Side-chain variants of a nanobody against a bacterial DUF488 family protein

A helical glycine, with no side chain to cover the backbone, leaves room for a binder's aromatic ring on the surface of the target, a bacterial DUF488 family protein. The binder is a 117-residue nanobody. All structures and outcomes described here are computed predictions, not laboratory measurements. Both chains are numbered sequentially, with no antibody scheme applied.

Target sequence: MMGRMVALARVYDEVTDAGALRVLVDRLWPRGVRRDDPRVGQWLPEVAPSNELRRWYGHRAEEYDEFARRYAQELADGDARIAFHRLAALAHAEPVTLVTATREVDLSHLTVLAGLLDARDDA

Starting nanobody: EVQLVESGGGLVQPGRSLTLSCAASGSSIRFKRLGWYRQAPGKQRELVAAIFFSDTEYADSVKGRFTISRDNAKNSIYLQMNSLRPEDTALYYCARISYTKGGRNYWGQGTQVTVSS

Predicted complex (target, then binder):
Amino acid sequence: MMGRMVALARVYDEVTDAGALRVLVDRLWPRGVRRDDPRVGQWLPEVAPSNELRRWYGHRAEEYDEFARRYAQELADGDARIAFHRLAALAHAEPVTLVTATREVDLSHLTVLAGLLDARDDA
Amino acid sequence: EVQLVESGGGLVQPGRSLTLSCAASGSSIRFKRLGWYRQAPGKQRELVAAIFFSDTEYADSVKGRFTISRDNAKNSIYLQMNSLRPEDTALYYCARISYTKGGRNYWGQGTQVTVSS
């Protein structure tokens, strides 16, 4: 059976991933989204980039590579590491969709998380 | 500056194989979705294959014959094209495709593949 890649979605977009466990991975709760909104699923804010890193990055495309390196370092230690391992366990057990309020998913931390989760397939 | 440069096109006989290469510069491809598109004369550009980490997608017309792959160390993607047919004749483009509608995409200049006896 081939390994399963996590899916990526904006919280505000139409749900197209029937049956997947949705995990909101933003530090802050999305504006305009009720706490019982089915688009969110589980909320795992501890896996999100630090406020310092997020403010520095500003979703500037030219800084994405450096953002990805620094974010991976945050995920190697502390509460972020614990949260990442929990996310990895969820993704190992069932289909997962990572969810964010960020406008441009391609410049978000979701793509970094997807890559790091994929790199753990052979563990 | 993100740049994508294709190579490996050429003239081949039906039933033969070719490997296309796309080298990216200015940004790592590791966390990006990339793919191959093609455009034959008088036709619209169409998706051939896409890759994001281990996840791959193929046009129905090439399934089982073409294989997309990625080498992060060389910052490159490849398209292995087997059992080539005259209808595969087209200009082949490497692209980095946004996950979001309206997001920025990057295109190479293309490499010509011609399948003819």
């Amino acid at each position: 059976m081939m390994g399963r890649m996590v899916a990526l979605a904006r919280v505000y977009d139409e749900v197209t991933d029937a049956g997947a466990l949705r995990v909101l991975v933003d530090r802050l709760w999305p504006r305009g989204v009720r706490r019982d909104d089915p688009r969110v699923g589980q909320w795992l804010p501890e896996v999100a980039p630090s406020n310092e890193l997020r403010r520095w990055y500003g979703h500037r495309a030219e800084e994405y590579d450096e953002f990805a390196r620094r974010y991976a370092q945050e995920l190697a230690d502390g509460d972020a590491r614990i949260a990442f391992h929990r996310l990895a366990a969820l993704a190992h057990a069932e289909p997962v969709t990572l969810v964010t309020a960020t406008r441009e998913v391609d410049l978000s931390h979701l793509t970094v998380l997807a890559g790091l989760l994929d790199a753990r397939d052979d563990a | 500056e993100v740049q994508l440069v294709e190579s490996g096109g050429g003239l081949v006989q039906p039933g033969r194989s070719l490997t296309l290469s796309c080298a990216a510069s200015g940004s790592s491809i590791r966390f990006k979705r990339l793919g191959w598109y093609r455009q034959a004369p008088g036709k619209q550009r169409e998706l051939v294959a896409a890759i994001f980490f281990s996840d791959t997608e193929y046009a129905d017309s090439v399934k089982g014959r073409f294989t997309i792959s990625r080498d992060n160390a060389k910052n490159s993607i490849y398209l292995q094209m087997n059992s080539l047919r005259p209808e595969d004749t087209a200009l082949y483009y490497c692209a980095r495709i946004s996950y979001t509608k309206g997001g920025r995409n990057y295109w190479g200049q293309g490499t010509q593949v011609t399948v003819s006896s």

The glycine is G115, and with Y64, A68, T111 and V112 it forms the target patch under F31 of the nanobody's CDR1. In CDR2, F52 and F53 lie against target M5 and A114. Binder S28, S54 and S98 hydrogen-bond to target D65, D118 and D106, respectively, and the CDR3 backbone at Y99 and T100 also bonds to D106. Each trial mutates the parent, meaning the best design so far, and is compared with it.

Trial 1 combines F53->G in CDR2 with G102->K in CDR3, and the predicted verdict is a gain. F53 covers target M5, A114, G115 and D118, whereas glycine only grazes D118. Neither residue at 102 makes a lasting contact. The nanobody shifts, bringing F31 against target L116 and K32 into a salt bridge with target D65, while K32 and T100 lose hydrogen bonds to D106. Removing the ring may let CDR1 seat better, although neither mutation is tested alone. Both are carried forward.

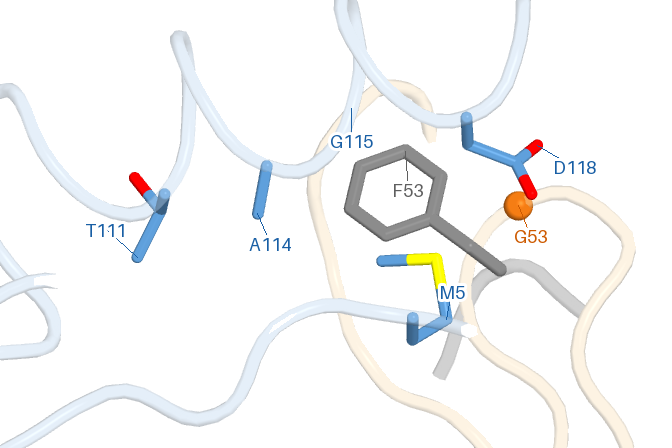
F53->G near target M5, T111, A114, G115 and D118, with the old side chain in gray, the new residue in orange and target residues in blue. Only one of the repeated predictions is pictured each time, with dashes for its possible hydrogen bonds; the text goes by what most predictions agree on, which may be fewer bonds.

In trial 2, with K32->I and S98->I, predicted affinity decreases. I32 still lies against target Y64 but cannot pair with D65, and I98 trades the hydrogen bond to target D106 for contact with L107. The nanobody moves, and its R30 and R33 form salt bridges with target D122 and D106, but S28 and S54 lose their hydrogen bonds. The new charge pairs apparently do not repay the lost polar contacts, and the parent stays.

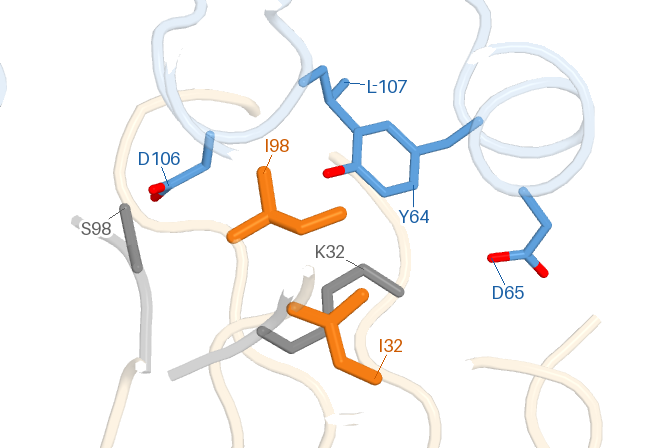
K32->I and S98->I with target Y64, D65, D106 and L107.

Taken together, F31->E and S98->F in trial 3 appear to disfavor binding strongly in the model. The variant has no reliable placement, so only the parent's contacts offer clues. Glutamate would put a charge on the largely nonpolar patch around target V112 and G115, and phenylalanine would remove the hydroxyl that bonds to target D106. Either could be responsible.

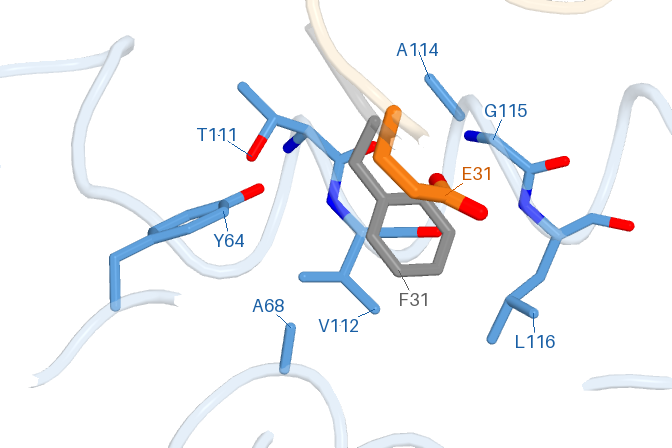
F31->E overlaid on the parent's pose, near target Y64, A68, V112, G115 and L116.

Applied in trial 4, S27->T and T100->L are predicted to be highly detrimental. In the parent, S27 brushes target D65 and T100 rests on target V105, but the variant's contacts cannot be assigned with confidence. Leucine is longer than threonine and may not fit against this target loop, though this trial does not separate the mutations.

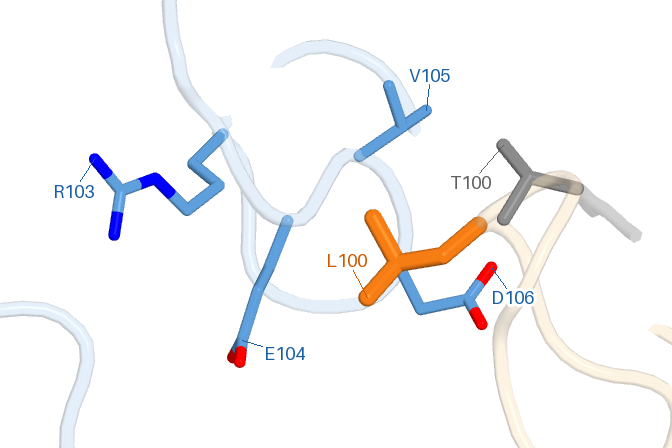
T100->L overlaid on the parent's pose, beside target R103, E104, V105 and D106.

Predicted binding with S27->T and T100->S holds in trial 5, and the parent is retained. T27 gains a hydrogen bond to target D65, while S100, lacking threonine's methyl group, leaves target V105 and only skims D106. These effects may offset each other. The tolerance of T27 here points to leucine as the likelier cause of the loss in trial 4.

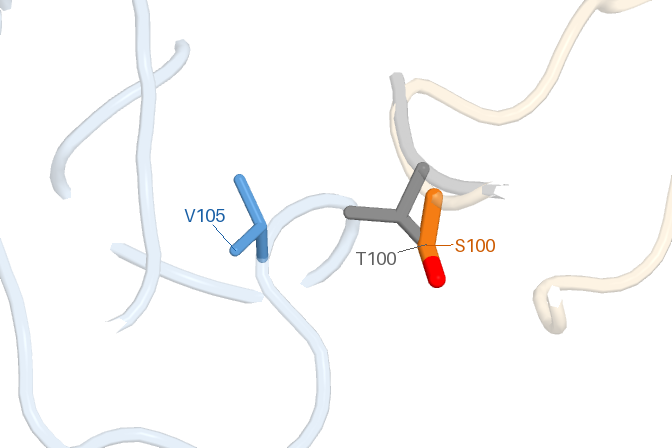
T100->S beside target V105.

Trial 6 pairs T56->Q with T100->L, and the computed verdict is a large loss. No dependable bound arrangement emerges. In the parent, T56 of CDR2 hardly reaches target M2, whereas T100 sits against V105. Leucine has now fared badly with different partners, which strengthens the inference that space at binder position 100 is limited.

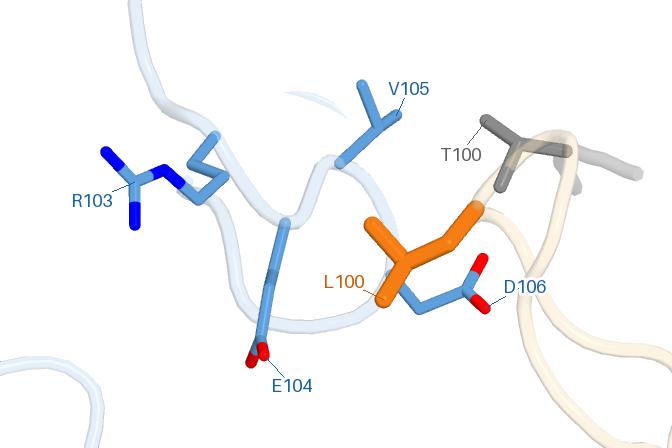
T100->L superposed on the parent's pose, with target R103 through D106.

With F31->Y and D55->S in trial 7, affinity is expected to increase. Y31 keeps a ring on target Y64, A68, V112 and G115, and touches T111 in place of L116. At binder position 55, contact with target M5 gives way to a hydrogen bond with D118. Replacing a carboxylate with a hydroxyl plausibly relieves repulsion near that aspartate, but the credit cannot be divided. The pair enters the parent, even though K32 loses its salt bridge to target D65.

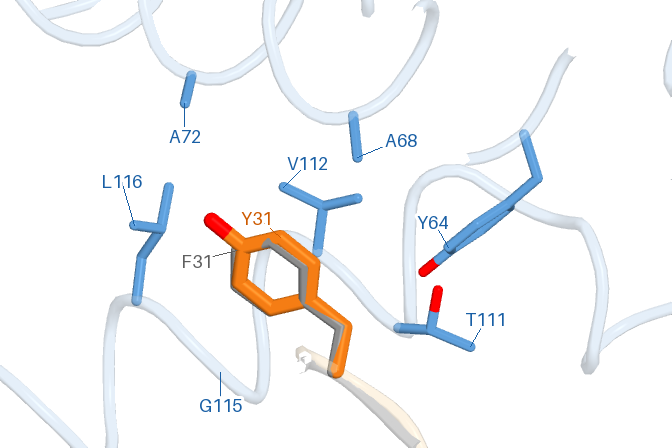
F31->Y among target Y64, A68, A72, T111, V112, G115 and L116.

Taken on its own in trial 8, F52->Q appears neutral for modelled binding and is not kept. Glutamine retains the contact with target M5 but gives up A114, while binder Y31 picks up target L116. An aromatic ring thus seems dispensable at 52, perhaps because glutamine's methylene groups can also lie along the methionine.

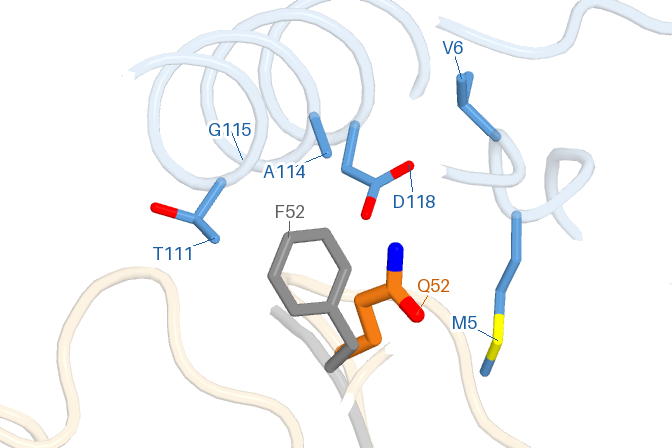
F52->Q with target M5, V6, T111, A114, G115 and D118.

In trial 9, Y31->I and S98->H are predicted to be severely detrimental. The model cannot settle on a complex. Branched isoleucine probably cannot reproduce the flat face that tyrosine lays over target G115, and histidine, though able to donate a hydrogen bond, may be too bulky to replace serine beside target D106. As in trial 3, the effects of these positions are confounded.

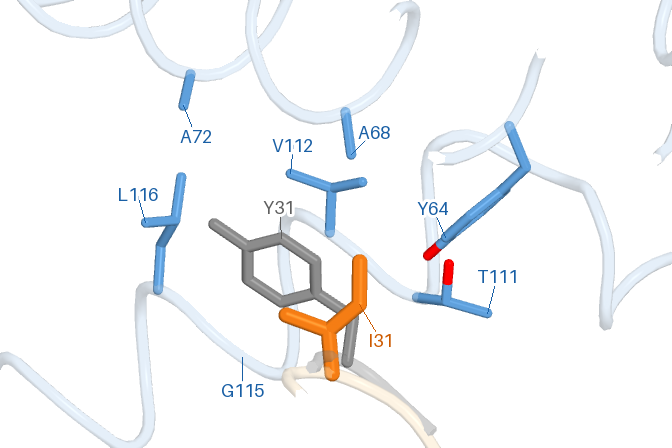
Y31->I overlaid on the parent's pose, near target Y64, A68, T111, V112 and G115.

Predicted binding with K32->H improves in trial 10. The lysine, no longer paired with target D65, makes only glancing contact with Y64 and D106. Histidine settles against target Y64, and its compact ring probably suits the tyrosine better than a flexible charged chain does. This mutation is made alone, so the gain belongs to it, and H32 is carried forward.

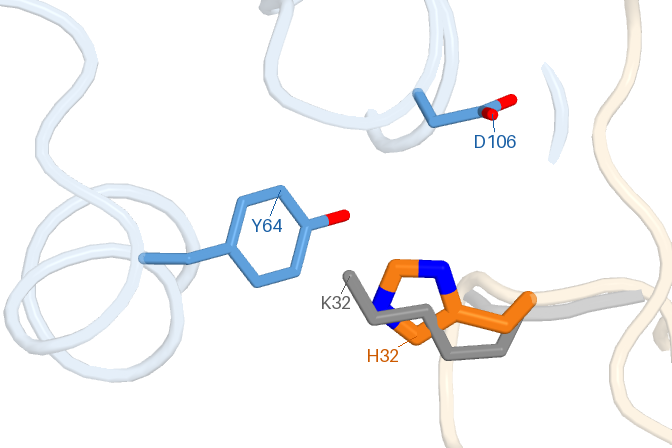
K32->H with target Y64 and D106.

Trial 11 introduces H32->F and T100->R, and the prediction is a large loss. The parent's contacts, H32 with target Y64 and T100 with target V105, give way to an uncertain placement. A long arginine at 100 would fit the crowding inferred for leucine, but phenylalanine also removes histidine's polar nitrogens and may contribute.

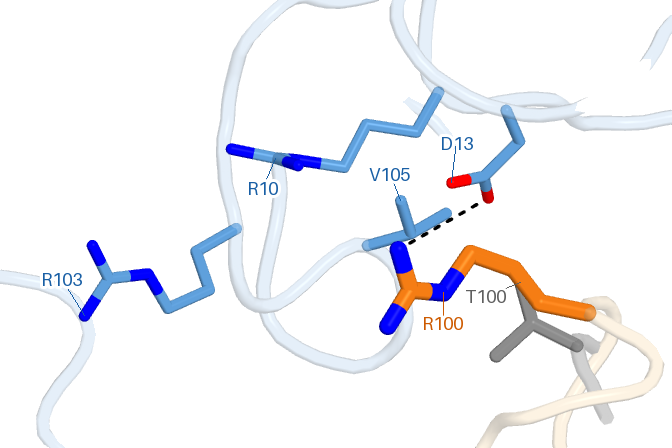
T100->R with target R10, D13, R103 and V105.

When trial 12 applies F52->Q to the parent that now carries H32, predicted affinity stays put. The phenylalanine touches target M5, A114 and G115. Glutamine keeps M5 and hydrogen-bonds to target D118 and the V6 backbone, while binder S54 exchanges its existing bonds with D118 for one to that residue's backbone. Polar contacts seem to be redistributed without net benefit, and F52 remains.

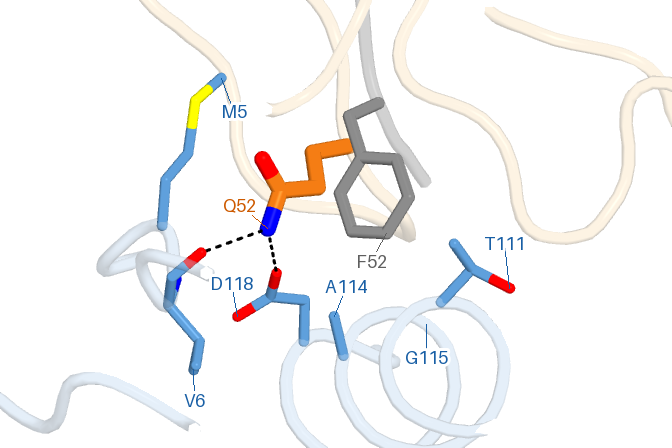
F52->Q beside target M5, V6, T111, A114, G115 and D118.

As a pair, S27->T and F52->V in trial 13 appear to disfavor binding in the model. T27 again bonds to target D65. Valine touches target M5 but not A114 or G115, and binder S54 loses its hold on D118. Since T27 is tolerated in trial 5, valine is the likelier cause, offering neither phenylalanine's reach nor glutamine's capacity for hydrogen bonds.

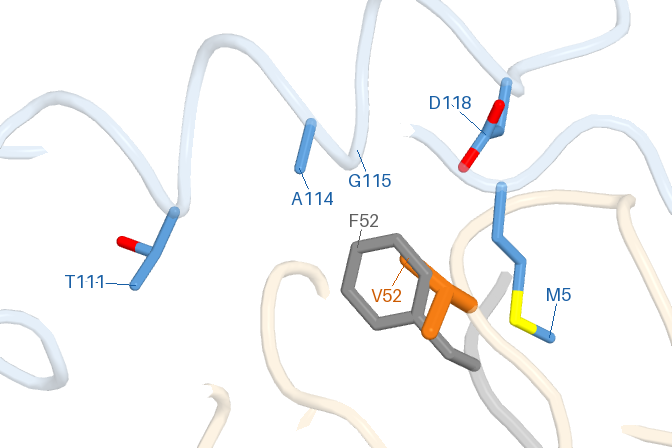
F52->V with target M5, T111, A114, G115 and D118.

Applied in trial 14, Y31->F and H32->L are predicted to be strongly detrimental. F31 keeps the tyrosine's contacts and adds target Y64 and L116, but L32 has no stable partner, and binder Y99 loses target M5. Earlier parents accommodate F31, so suspicion falls on the loss of histidine against Y64. The contacts alone do not explain the size of the drop.

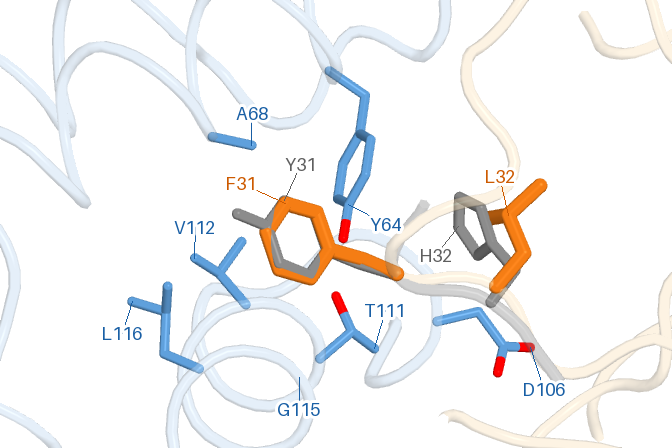
Y31->F and H32->L with target Y64, A68, D106, T111, V112, G115 and L116.

Computed binding with S54->V and S55->R worsens in trial 15. Both serines hydrogen-bond to target D118. V54 keeps only its backbone bond and touches target D122, while R55 extends along target G3, R4 and M5 and forms salt bridges with D118 and D121. These richer contacts do not account for a loss. The missing hydroxyls, or the cost of ordering and desolvating arginine, may outweigh them.

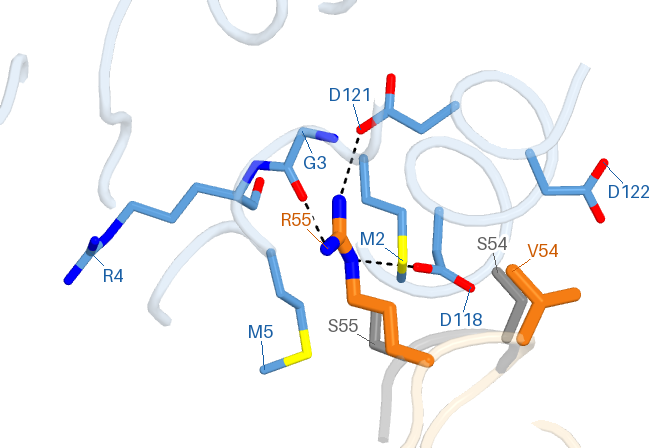
S54->V and S55->R with target G3, R4, M5, D118, D121 and D122.

For S27->F with S98->R in trial 16, the predicted verdict is a large loss. The variant finds no convincing position on the target. In the parent, S27 is peripheral to target D65, whereas S98 bonds directly to D106. Arginine would complement that aspartate's charge but probably needs more room than the site allows, although an effect of F27 cannot be excluded.

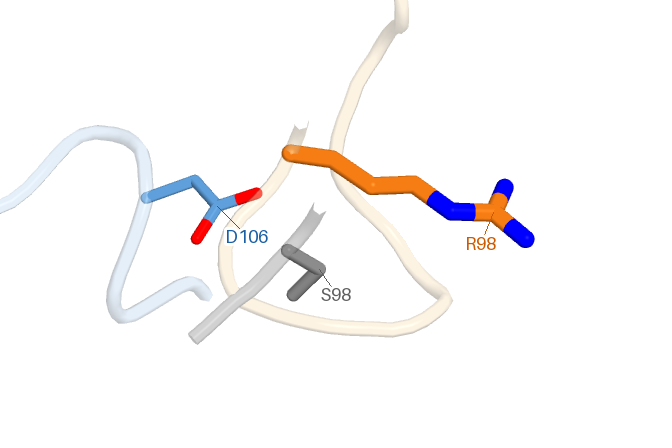
S98->R beside target D106.

With R33->A and F52->H in trial 17, affinity is expected to decrease, and neither is kept. Alanine removes the arginine's marginal contact with target M5, and H52 retains M5 but loses A114 and G115. Glutamine gives up those same contacts without penalty, so they are an incomplete explanation. Histidine may suit the site less well, or R33 may matter indirectly.

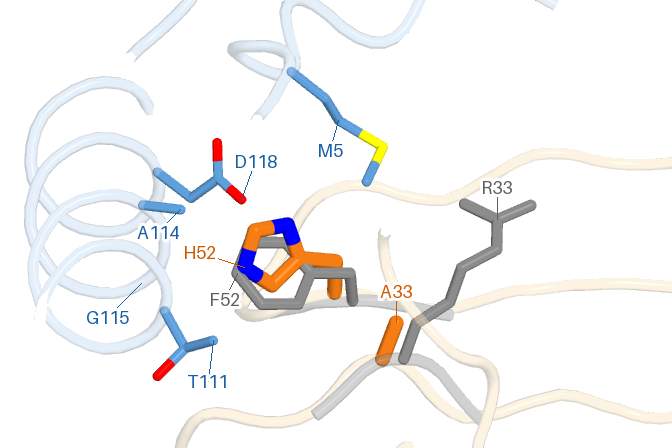
R33->A and F52->H with target M5, T111, A114, G115 and D118.

The best design overall is that of trial 10, carrying F31->Y, K32->H, F53->G, D55->S and G102->K. It is predicted to bind far better than the start, with moderate confidence in the modelled interface.

Final nanobody: EVQLVESGGGLVQPGRSLTLSCAASGSSIRYHRLGWYRQAPGKQRELVAAIFGSSTEYADSVKGRFTISRDNAKNSIYLQMNSLRPEDTALYYCARISYTKKGRNYWGQGTQVTVSS

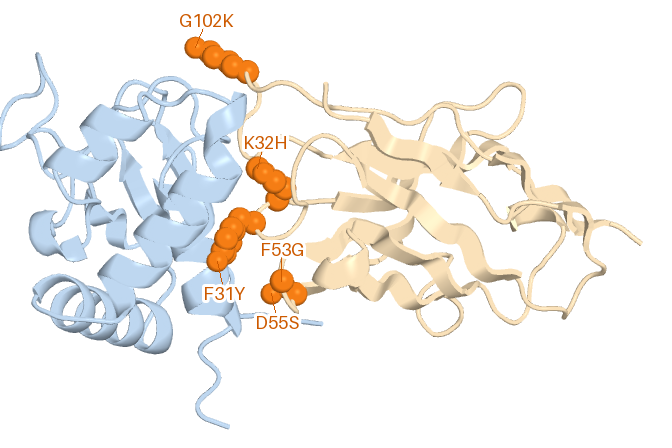
The final complex, with the target in pale blue, the nanobody in pale orange and side chains that differ from the start as orange spheres.

The predictions favor a binder that combines ring packing with small polar groups at the target's aspartates. In CDR1, this means an aromatic residue at 31 over target A68, T111, V112 and G115, histidine at 32 against target Y64, and the S28 backbone bonded to target D65. In CDR2, they favor glycine at 53, serines at 54 and 55 facing target D118, and phenylalanine or glutamine at 52 against target M5. In CDR3, S98 and the Y99 backbone bond to target D106, the Y99 ring covers target M5, L8 and T111, and a small residue at 100 lies beside target V105. Binder K102 pairs with target D13 in the final model, though its own contribution is untested.

The predictions disfavor designs with larger side chains at binder 98 or 100, a nonaromatic residue at 31, a purely hydrophobic one at 32, valine or histidine at 52, or valine and arginine at 54 and 55. These cautions come from paired mutations, and are best supported at 98 and 100, where added bulk repeatedly accompanies weaker predicted binding.